# Designing a nanobody against a DUF5666 protein

The target is a DUF5666 domain-containing protein from Xanthomonadaceae.

Target sequence: MALAAASCATAPETAAPEGGRMRVEGTITSIDTQPWAYDGNAIVELDVAGRGAVRVELPARWNLCKAEPVDVQALAVGMRVQAVGESTGEGGVVVCQDAADRLAPLQ

Starting nanobody, numbered sequentially: QVQLVESGGGSVQAGGSLRLSCAASGTISSIDVMGWFRQAPGKEREGVAALNSEIDKYYYADSVKGRFTVSLDNAKNTVYLQMNSLKPEDTALYYCAARKFSSSYSSSSWGKIYWGQGTQVTVSA

Predicted starting complex, target first:
């Protein structure tokens, strides 16, 4: 019934394409910043309706990402958020390479 | 595909200065970030300073802010680390590093880090 809208719209990406850009909304289930101590990526896990667990990767500051730094101190388990970034080969999202990439509370 | 050659290490007394150089060669057009790491005996390797000149962003570890400056000479494909007001705790093996952002996330690596062989900096009291 609404297939014409899908063919004509720049609608937000659903949790789908591997190797491309990805936009998901979900609830934070865990926040792990320990990898930053060793220049690894922090991991924020989301529960995304219709998809399940999605891992959002936040590179350490040394990586000098084009995206604005994510304020992880403003995030909490149970918070609803939007994640925008490049999809990983494991179905996750990296917030880094595009200035529009983000992990932010939903309004 | 990227080779990094460091130079400029040595011994200096506390309060002194050193300038490290790192010349890059090979497929360098794909490098997004260049910078410096260091590792002291018995410690984890840590990031010291880095720059992404295309987006004019810099990183400095808190322990070196105001004392160290990273810069790039694009014509020579050389990154520098000017180290002023050196302290004994700056003693370490200093590595040049270069990072490419991956064009494919299916490799599970969010980019490749190229490393130099390191140059020793020793700061005596």
């Amino acid at each position: 019934m609404a297939l014409a809208a899908a063919s004509c719209a720049t609608a937000p990406e659903t949790a789908a394409p591997e190797g491309g850009r990805m936009r998901v909304e979900g609830t934070i289930t865990s926040i792990d910043t320990q990898p930053w101590a060793y220049d690894g990526n922090a991991i924020v896990e989301l529960d995304v309706a219709g998809r399940g667990a999605v891992r959002v990767e936040l590179p350490a500051r040394w990586n000098l990402c084009k995206a604005e730094p994510v304020d992880v101190q403003a995030l909490a388990v149970g918070m609803r958020v939007q994640a925008v970034g490049e999809s990983t080969g494991e179905g996750g999202v990296v917030v880094c390479q595009d200035a529009a990439d983000r992990l932010a509370p939903l309004q | 595909q990227v080779q990094l050659v460091e130079s400029g290490g040595g011994s200096v007394q506390a309060g002194g200065s050193l300038r490290l150089s790192c010349a890059a060669s090979g497929t360098i057009s794909s490098i997004d970030v260049m910078g410096w790491f260091r590792q002291a005996p018995g410690k984890e390797r840590e990031g010291v300073a880095a720059l992404n000149s295309e987006i004019d962003k810099y990183y400095y570890a808190d322990s070196v802010k105001g004392r160290f400056t990273v810069s790039l000479d694009n014509a020579k494909n050389t990154v520098y680390l000017q180290m002023n007001s050196l302290k004994p705790e700056d003693t370490a093996l200093y590595y040049c590093a270069a990072r490419k952002f991956s064009s494919s996330y299916s490799s599970s690596s969010w980019g490749k880090i190229y490393w130099g062989q390191g140059t020793q900096v020793t700061v005596s009291a």

All structures and binding effects described here are computed predictions, not measurements.

## 1. Arg99Leu and Ser106Thr

The predicted effect of Arg99Leu with Ser106Thr is detrimental. In the binder's CDR3 loop, Arg99 lies against target Trp62 and hydrogen-bonds to target Asn63, while Ser106 has no stable partner. A leucine side chain cannot make that bond, but the mutant has no reliable pose, so the cause is uncertain. The starting design remains the running best.

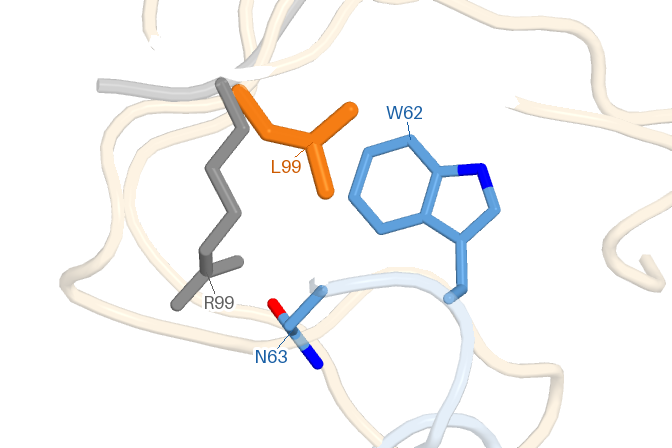
Arg99Leu overlaid on the earlier pose, with the old side chain gray, the new one orange, and target Trp62 and Asn63 blue. The close-ups each come from a single predicted structure, whose polar contacts are dashed; the text counts only contacts that most of the models share.

## 2. Ala50Gly and Tyr59Thr

For the Ala50Gly, Tyr59Thr mutant, predicted binding weakens. Both original CDR2 residues touch target Trp62, and Tyr59 also covers target Arg61 and Leu64. Smaller side chains probably leave this largely hydrophobic patch exposed, though no dependable pose confirms it. Both mutations are dropped.

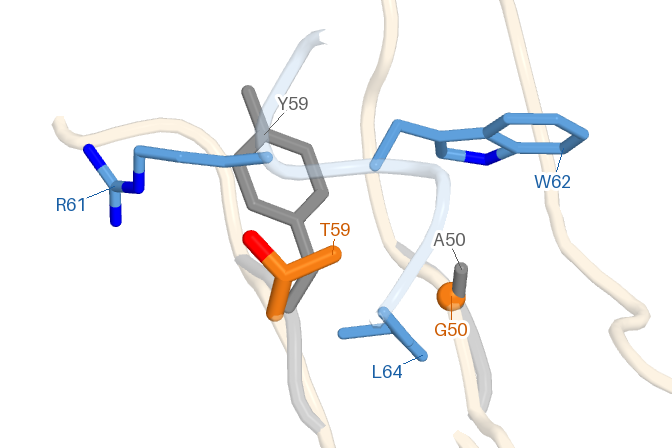
Ala50Gly and Tyr59Thr overlaid on the earlier pose, beside target Arg61, Trp62 and Leu64.

## 3. Tyr105Trp and Ser106Gly

With Tyr105Trp and Ser106Gly, the mutant is expected to roughly match the running best. The pose shifts, and tryptophan gives up the tyrosine's contact with target Glu86, while binder position 106 stays unengaged. That CDR3 contact seems dispensable, but the pair is not kept.

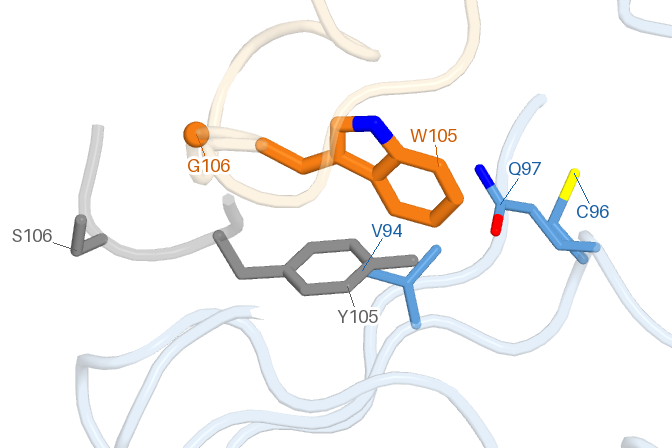
Tyr105Trp and Ser106Gly near target Val94, Cys96 and Gln97, with the old binder overlaid on the new pose.

## 4. Gly111Arg

For Gly111Arg, the model expects binding to rise. Glycine makes no lasting contact from this CDR3 position. Arginine forms a salt bridge with target Asp39 and hydrogen-bonds to its backbone and to target Asn63. Its long, positive side chain appears well suited to linking these polar groups. Binder Asn52 also gains a bond to the backbone of target Leu64, and binder Trp110 meets target Asn41. This mutant becomes the running best.

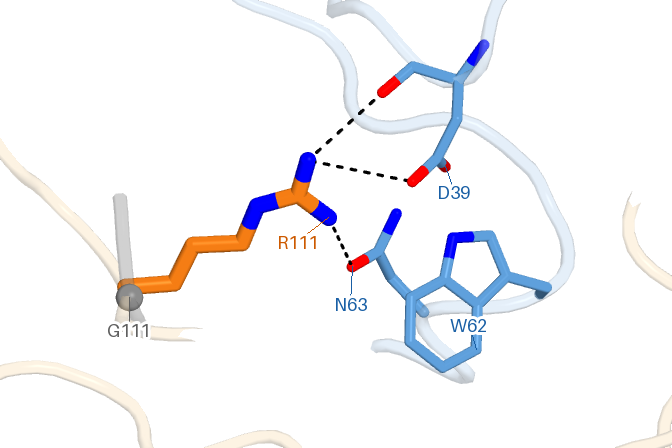
Gly111Arg with target Asp39, Trp62 and Asn63.

## 5. Arg111Gln

Checked in silico, Arg111Gln looks like a downgrade. Shorter and uncharged, glutamine loses the bonds to target Asp39 and Asn63 and only grazes target Val94. The pose shifts, and the contacts just gained by binder Asn52 and Trp110 disappear. Polarity alone seems insufficient, and Arg111 stays.

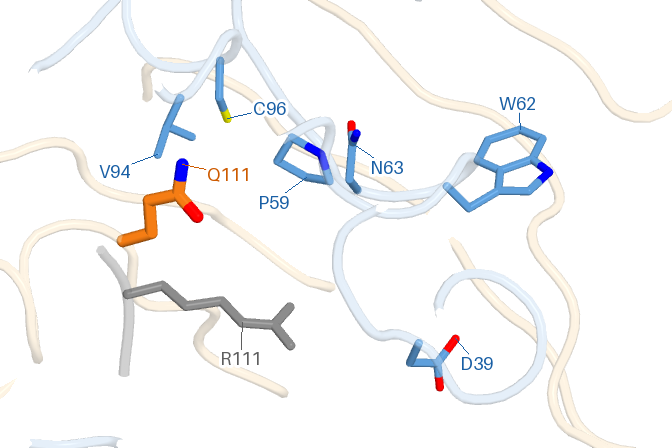
Arg111Gln among target Asp39, Trp62, Asn63 and Val94.

## 6. Ala50Tyr and Tyr105His

The computed effect of Ala50Tyr with Tyr105His is about neutral. Tyr50 keeps alanine's contact with target Trp62, adds target Leu64 and hydrogen-bonds to the backbone of target Arg61. Binder position 105 is peripheral before and after. In the shifted pose, binder Asp32 forms a salt bridge with target Lys66, but binder Asn52 leaves target Leu64. Gains and losses may cancel, and neither mutation is adopted.

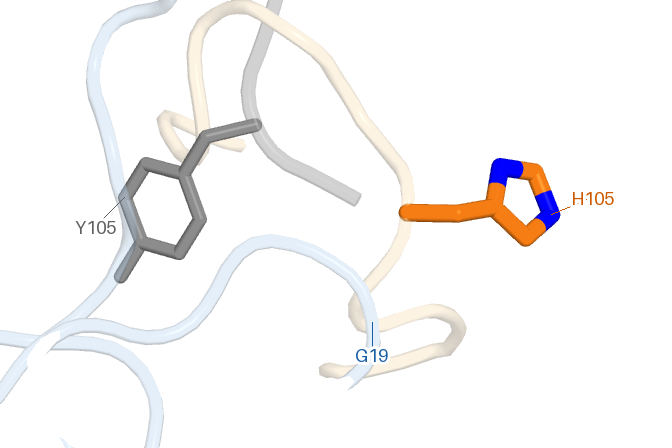
Tyr105His near target Gly19, with the old binder overlaid on the new pose.

## 7. Ala50Phe and Ile55Asp

For the Ala50Phe, Ile55Asp mutant, modelled binding strength shrinks. Phenylalanine touches target Trp62, as alanine does. Ile55 rests against target Lys66, whereas aspartate finds no stable partner despite its complementary charge, and binder Glu54 loses its salt bridge to that lysine. Loosening this edge of CDR2 may explain the decline, although neither mutation is tested alone. Both are discarded.

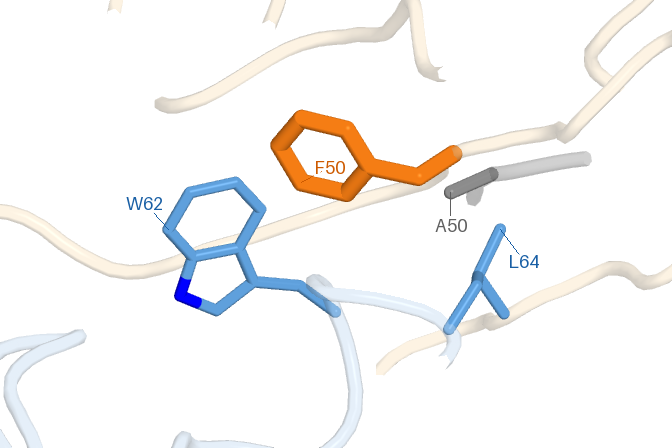
Ala50Phe with target Trp62 and Leu64.

## 8. Asn52Arg and Phe101Tyr

If Asn52Arg and Phe101Tyr go ahead, predicted binding stays about level. Arg52 preserves asparagine's packing and hydrogen bond at target Leu64 and adds a bond to target Gln97. Phe101 sits against target Cys96 and Gln97, but the more polar tyrosine only brushes Gln97. One change may offset the other, and the running best stands.

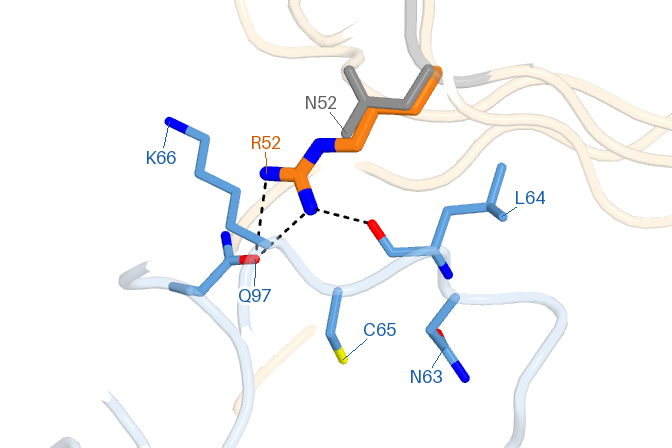
Asn52Arg with target Asn63, Leu64, Cys65, Lys66 and Gln97.

## 9. Gly35Ile and Arg99Leu

For Gly35Ile with Arg99Leu, the model expects binding to strengthen. In CDR1, Ile35 reaches target Trp62, which glycine does not engage. Leu99 loses arginine's hydrogen bond to target Asn63 but still lies against it, and binder Arg111 gains contact with Trp62.

Added hydrophobic packing on the tryptophan ring is a plausible cause. Arg99Leu also appears in the unfavorable first mutant, so its effect may depend on, or be outweighed by, the changes around it. Both mutations join Arg111 in the running best.

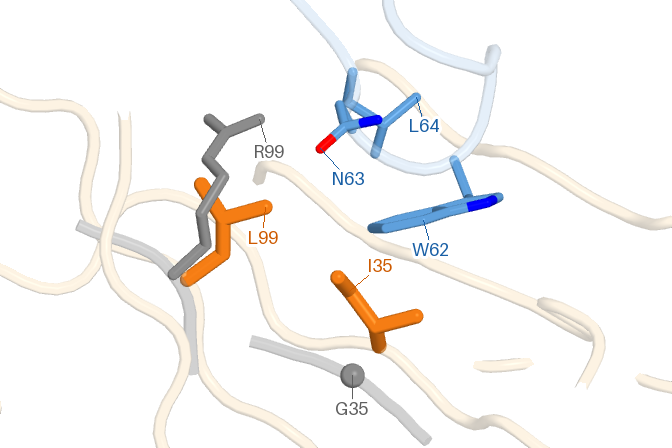
Gly35Ile and Arg99Leu with target Trp62, Asn63 and Leu64.

## 10. Asn52Ile and Ser107Met

In silico, Asn52Ile with Ser107Met looks like a large downgrade. Asn52 contacts target Leu64, and Ser107 skims target Thr88 and Glu90. Both sites may prefer polar side chains, but the mutant cannot be placed reliably enough to tell. It is set aside.

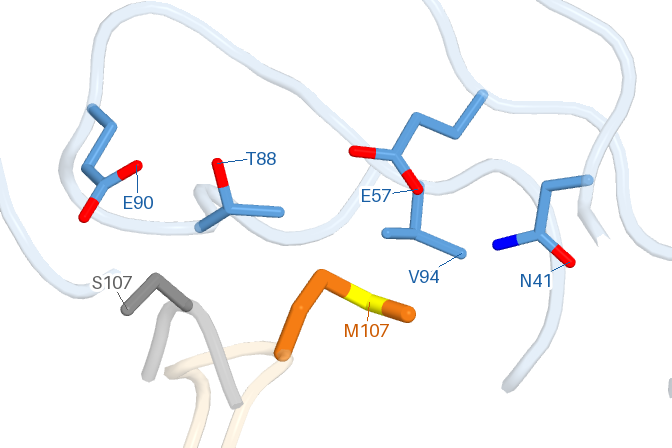
Ser107Met overlaid on the earlier pose, near target Asn41, Glu57, Thr88, Glu90 and Val94.

## 11. Phe101Val and Ile113Leu

The predicted effect of Phe101Val with Ile113Leu is unfavorable. Valine retains target Gln97 but loses Cys96, and binder Ser102 loses its backbone bond to Gln97. Leu113 touches target Trp62 as isoleucine does, although binder Arg111 no longer does so. The missing aromatic ring is the likelier cause, but this is unproven. Neither mutation is kept.

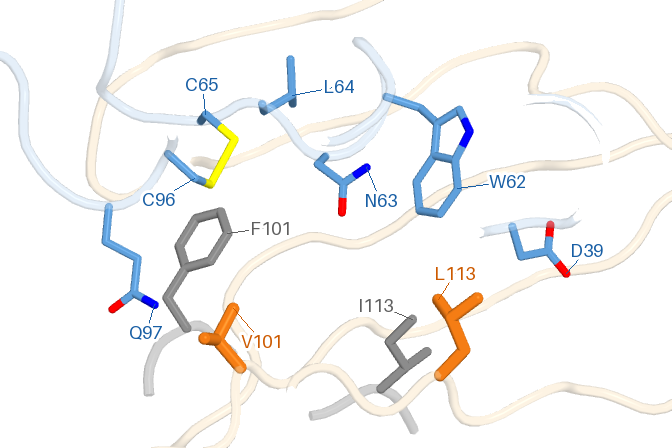
Phe101Val and Ile113Leu with target residues including Trp62, Cys96 and Gln97.

## 12. Ser102Gly and Arg111Tyr

For the Ser102Gly, Arg111Tyr mutant, computed binding strength drops sharply. Gly102 preserves the backbone bond to target Gln97. Tyr111 still bonds to the backbone of target Asp39 but loses arginine's contacts with target Trp62 and Asn63. As with glutamine, this suggests that arginine's reach and multiple hydrogen-bond donors matter, though glycine may also loosen the loop. The running best is unchanged.

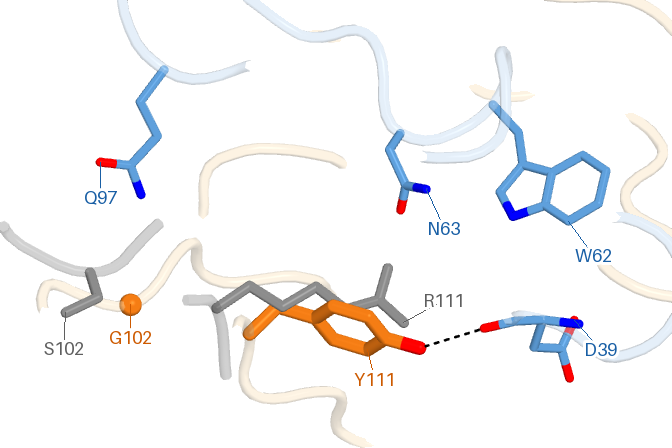
Ser102Gly and Arg111Tyr with target Asp39, Trp62, Asn63 and Gln97.

## 13. Ser102Asn and Ser106Gly

With Ser102Asn and Ser106Gly, the mutant is expected to bind about as well as the running best. Asn102 keeps the bond to target Gln97, which uses the binder's backbone. Gly106 loses a glancing contact with target Thr88, and binder Tyr105 leaves target Glu86 and Gln97 at little apparent cost. The pair is not carried forward.

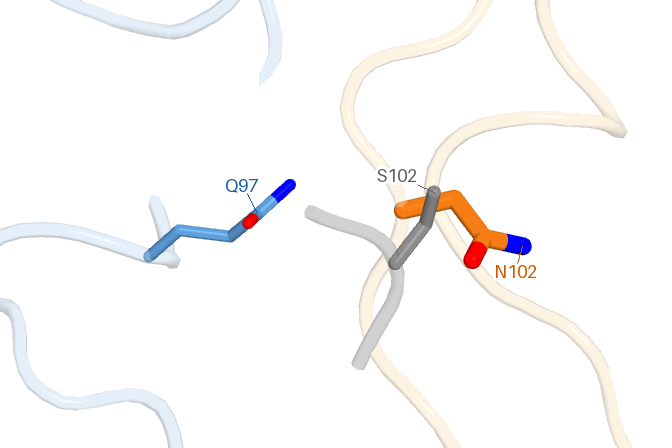
Ser102Asn with target Gln97.

## 14. Tyr105Val and Ser106Lys

For Tyr105Val with Ser106Lys, the model expects binding to hold. Val105 trades tyrosine's contacts with target Glu86 and Gln97 for a backbone-to-backbone bond with target Gly89. Lys106, like serine, only grazes target Thr88. This stretch of CDR3 again seems tolerant, and the running best stays.

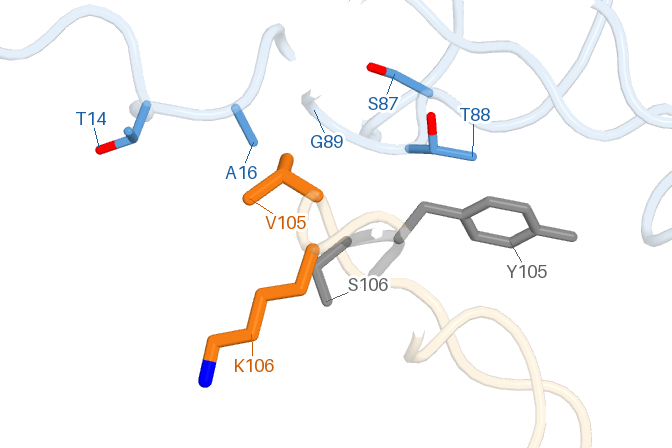
Tyr105Val and Ser106Lys near target Ser87, Thr88 and Gly89, with the old binder overlaid on the new pose.

## 15. Leu99Asp and Ser102Ala

Checked computationally, Leu99Asp with Ser102Ala looks like a severe downgrade. Beforehand, Leu99 rests on target Asn63 and Ser102 bonds to target Gln97; afterward, no trustworthy pose emerges. Burying a negative charge where leucine sits could be costly, but alanine may contribute too. Both are rejected.

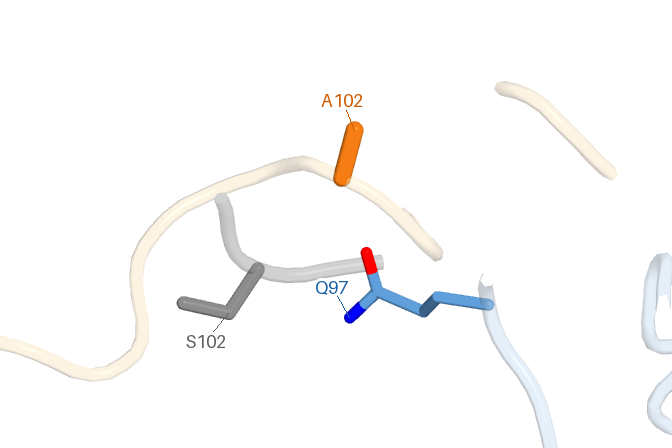
Ser102Ala overlaid on the earlier pose, beside target Gln97.

## 16. Asn52Asp and Ser102Gly

The modelled effect of Asn52Asp with Ser102Gly is strongly detrimental. The original residues contact target Leu64 and Gln97 respectively, and the mutant's placement is uncertain. A carboxylate beside leucine may be unfavorable. However, every mutant with glycine or alanine at binder position 102 fares much worse, always alongside another mutation, so the causes cannot be separated. Neither change is retained.

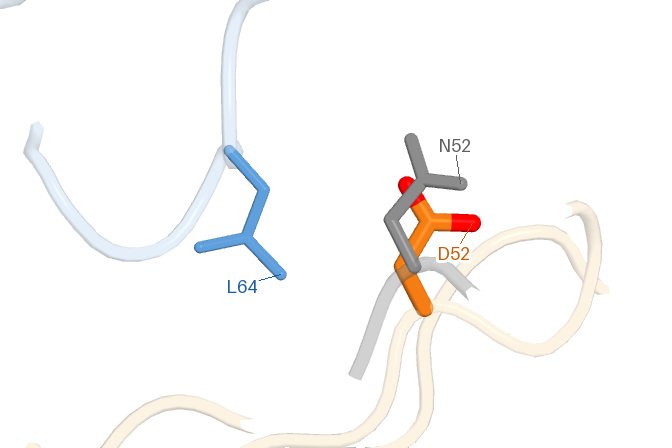
Asn52Asp with target Leu64.

## 17. Ile55Tyr and Tyr58Phe

If Ile55Tyr and Tyr58Phe go ahead, the mutant is predicted to outperform the running best. Tyr55 gives up isoleucine's contact with target Lys66, and Phe58, like tyrosine, only brushes target Leu64. These contacts do not explain the gain, which may be indirect. Binder Val33, Phe37 and Lys57 pick up target Asn63, Asp39 and Leu64 respectively, while binder Asn52 leaves Leu64 and binder Arg111 and Ile113 leave target Trp62. Both mutations are kept.

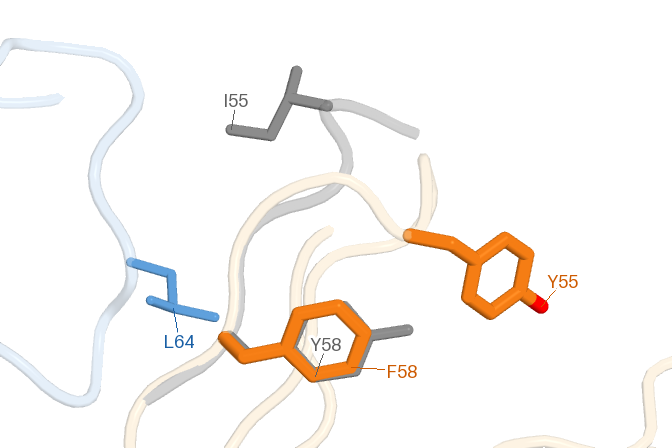
Ile55Tyr and Tyr58Phe near target Leu64, with the old binder overlaid on the new pose.

## What the target wants from a binder

The best design carries Gly35Ile, Ile55Tyr, Tyr58Phe, Arg99Leu and Gly111Arg. It is predicted to bind far better than the start, with moderate confidence in the modelled interface.

Final sequence: QVQLVESGGGSVQAGGSLRLSCAASGTISSIDVMIWFRQAPGKEREGVAALNSEYDKFYYADSVKGRFTVSLDNAKNTVYLQMNSLKPEDTALYYCAALKFSSSYSSSSWRKIYWGQGTQVTVSA

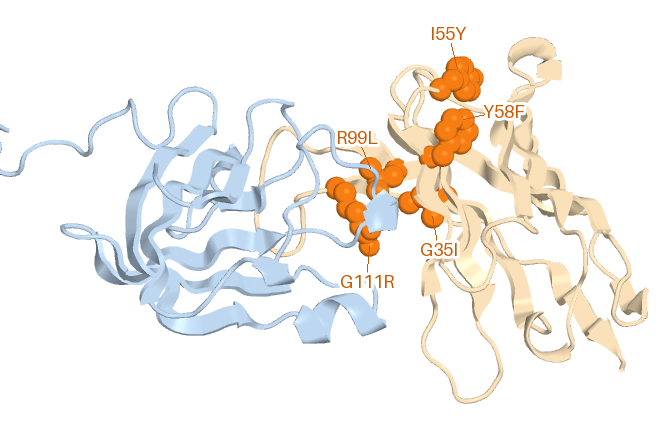
The final complex, with the target pale blue, the binder pale orange and the mutated side chains as orange spheres.

The predictions favor hydrophobic and aromatic cover over target Trp62 and Leu64, supplied by binder Val33, Ile35, Phe37, Ala50 and Tyr59, with binder Leu99 against target Asn63. The rings of binder Phe101 and Trp110 cover the area around target Cys96. At the edges, binder Lys57 bonds to the backbone of target Cys65 and Lys66, and the backbone of binder Ser102 bonds to target Gln97. The clearest preference, supported by single mutations, is for arginine at binder position 111, linking target Asp39 and Asn63.

Binder positions 105 and 106 accept varied side chains. The predictions argue against replacing Arg111 and, less certainly because the mutations come in pairs, against shrinking Tyr59, Phe101 or Ser102, placing isoleucine at 52, or introducing aspartate at 52, 55 or 99.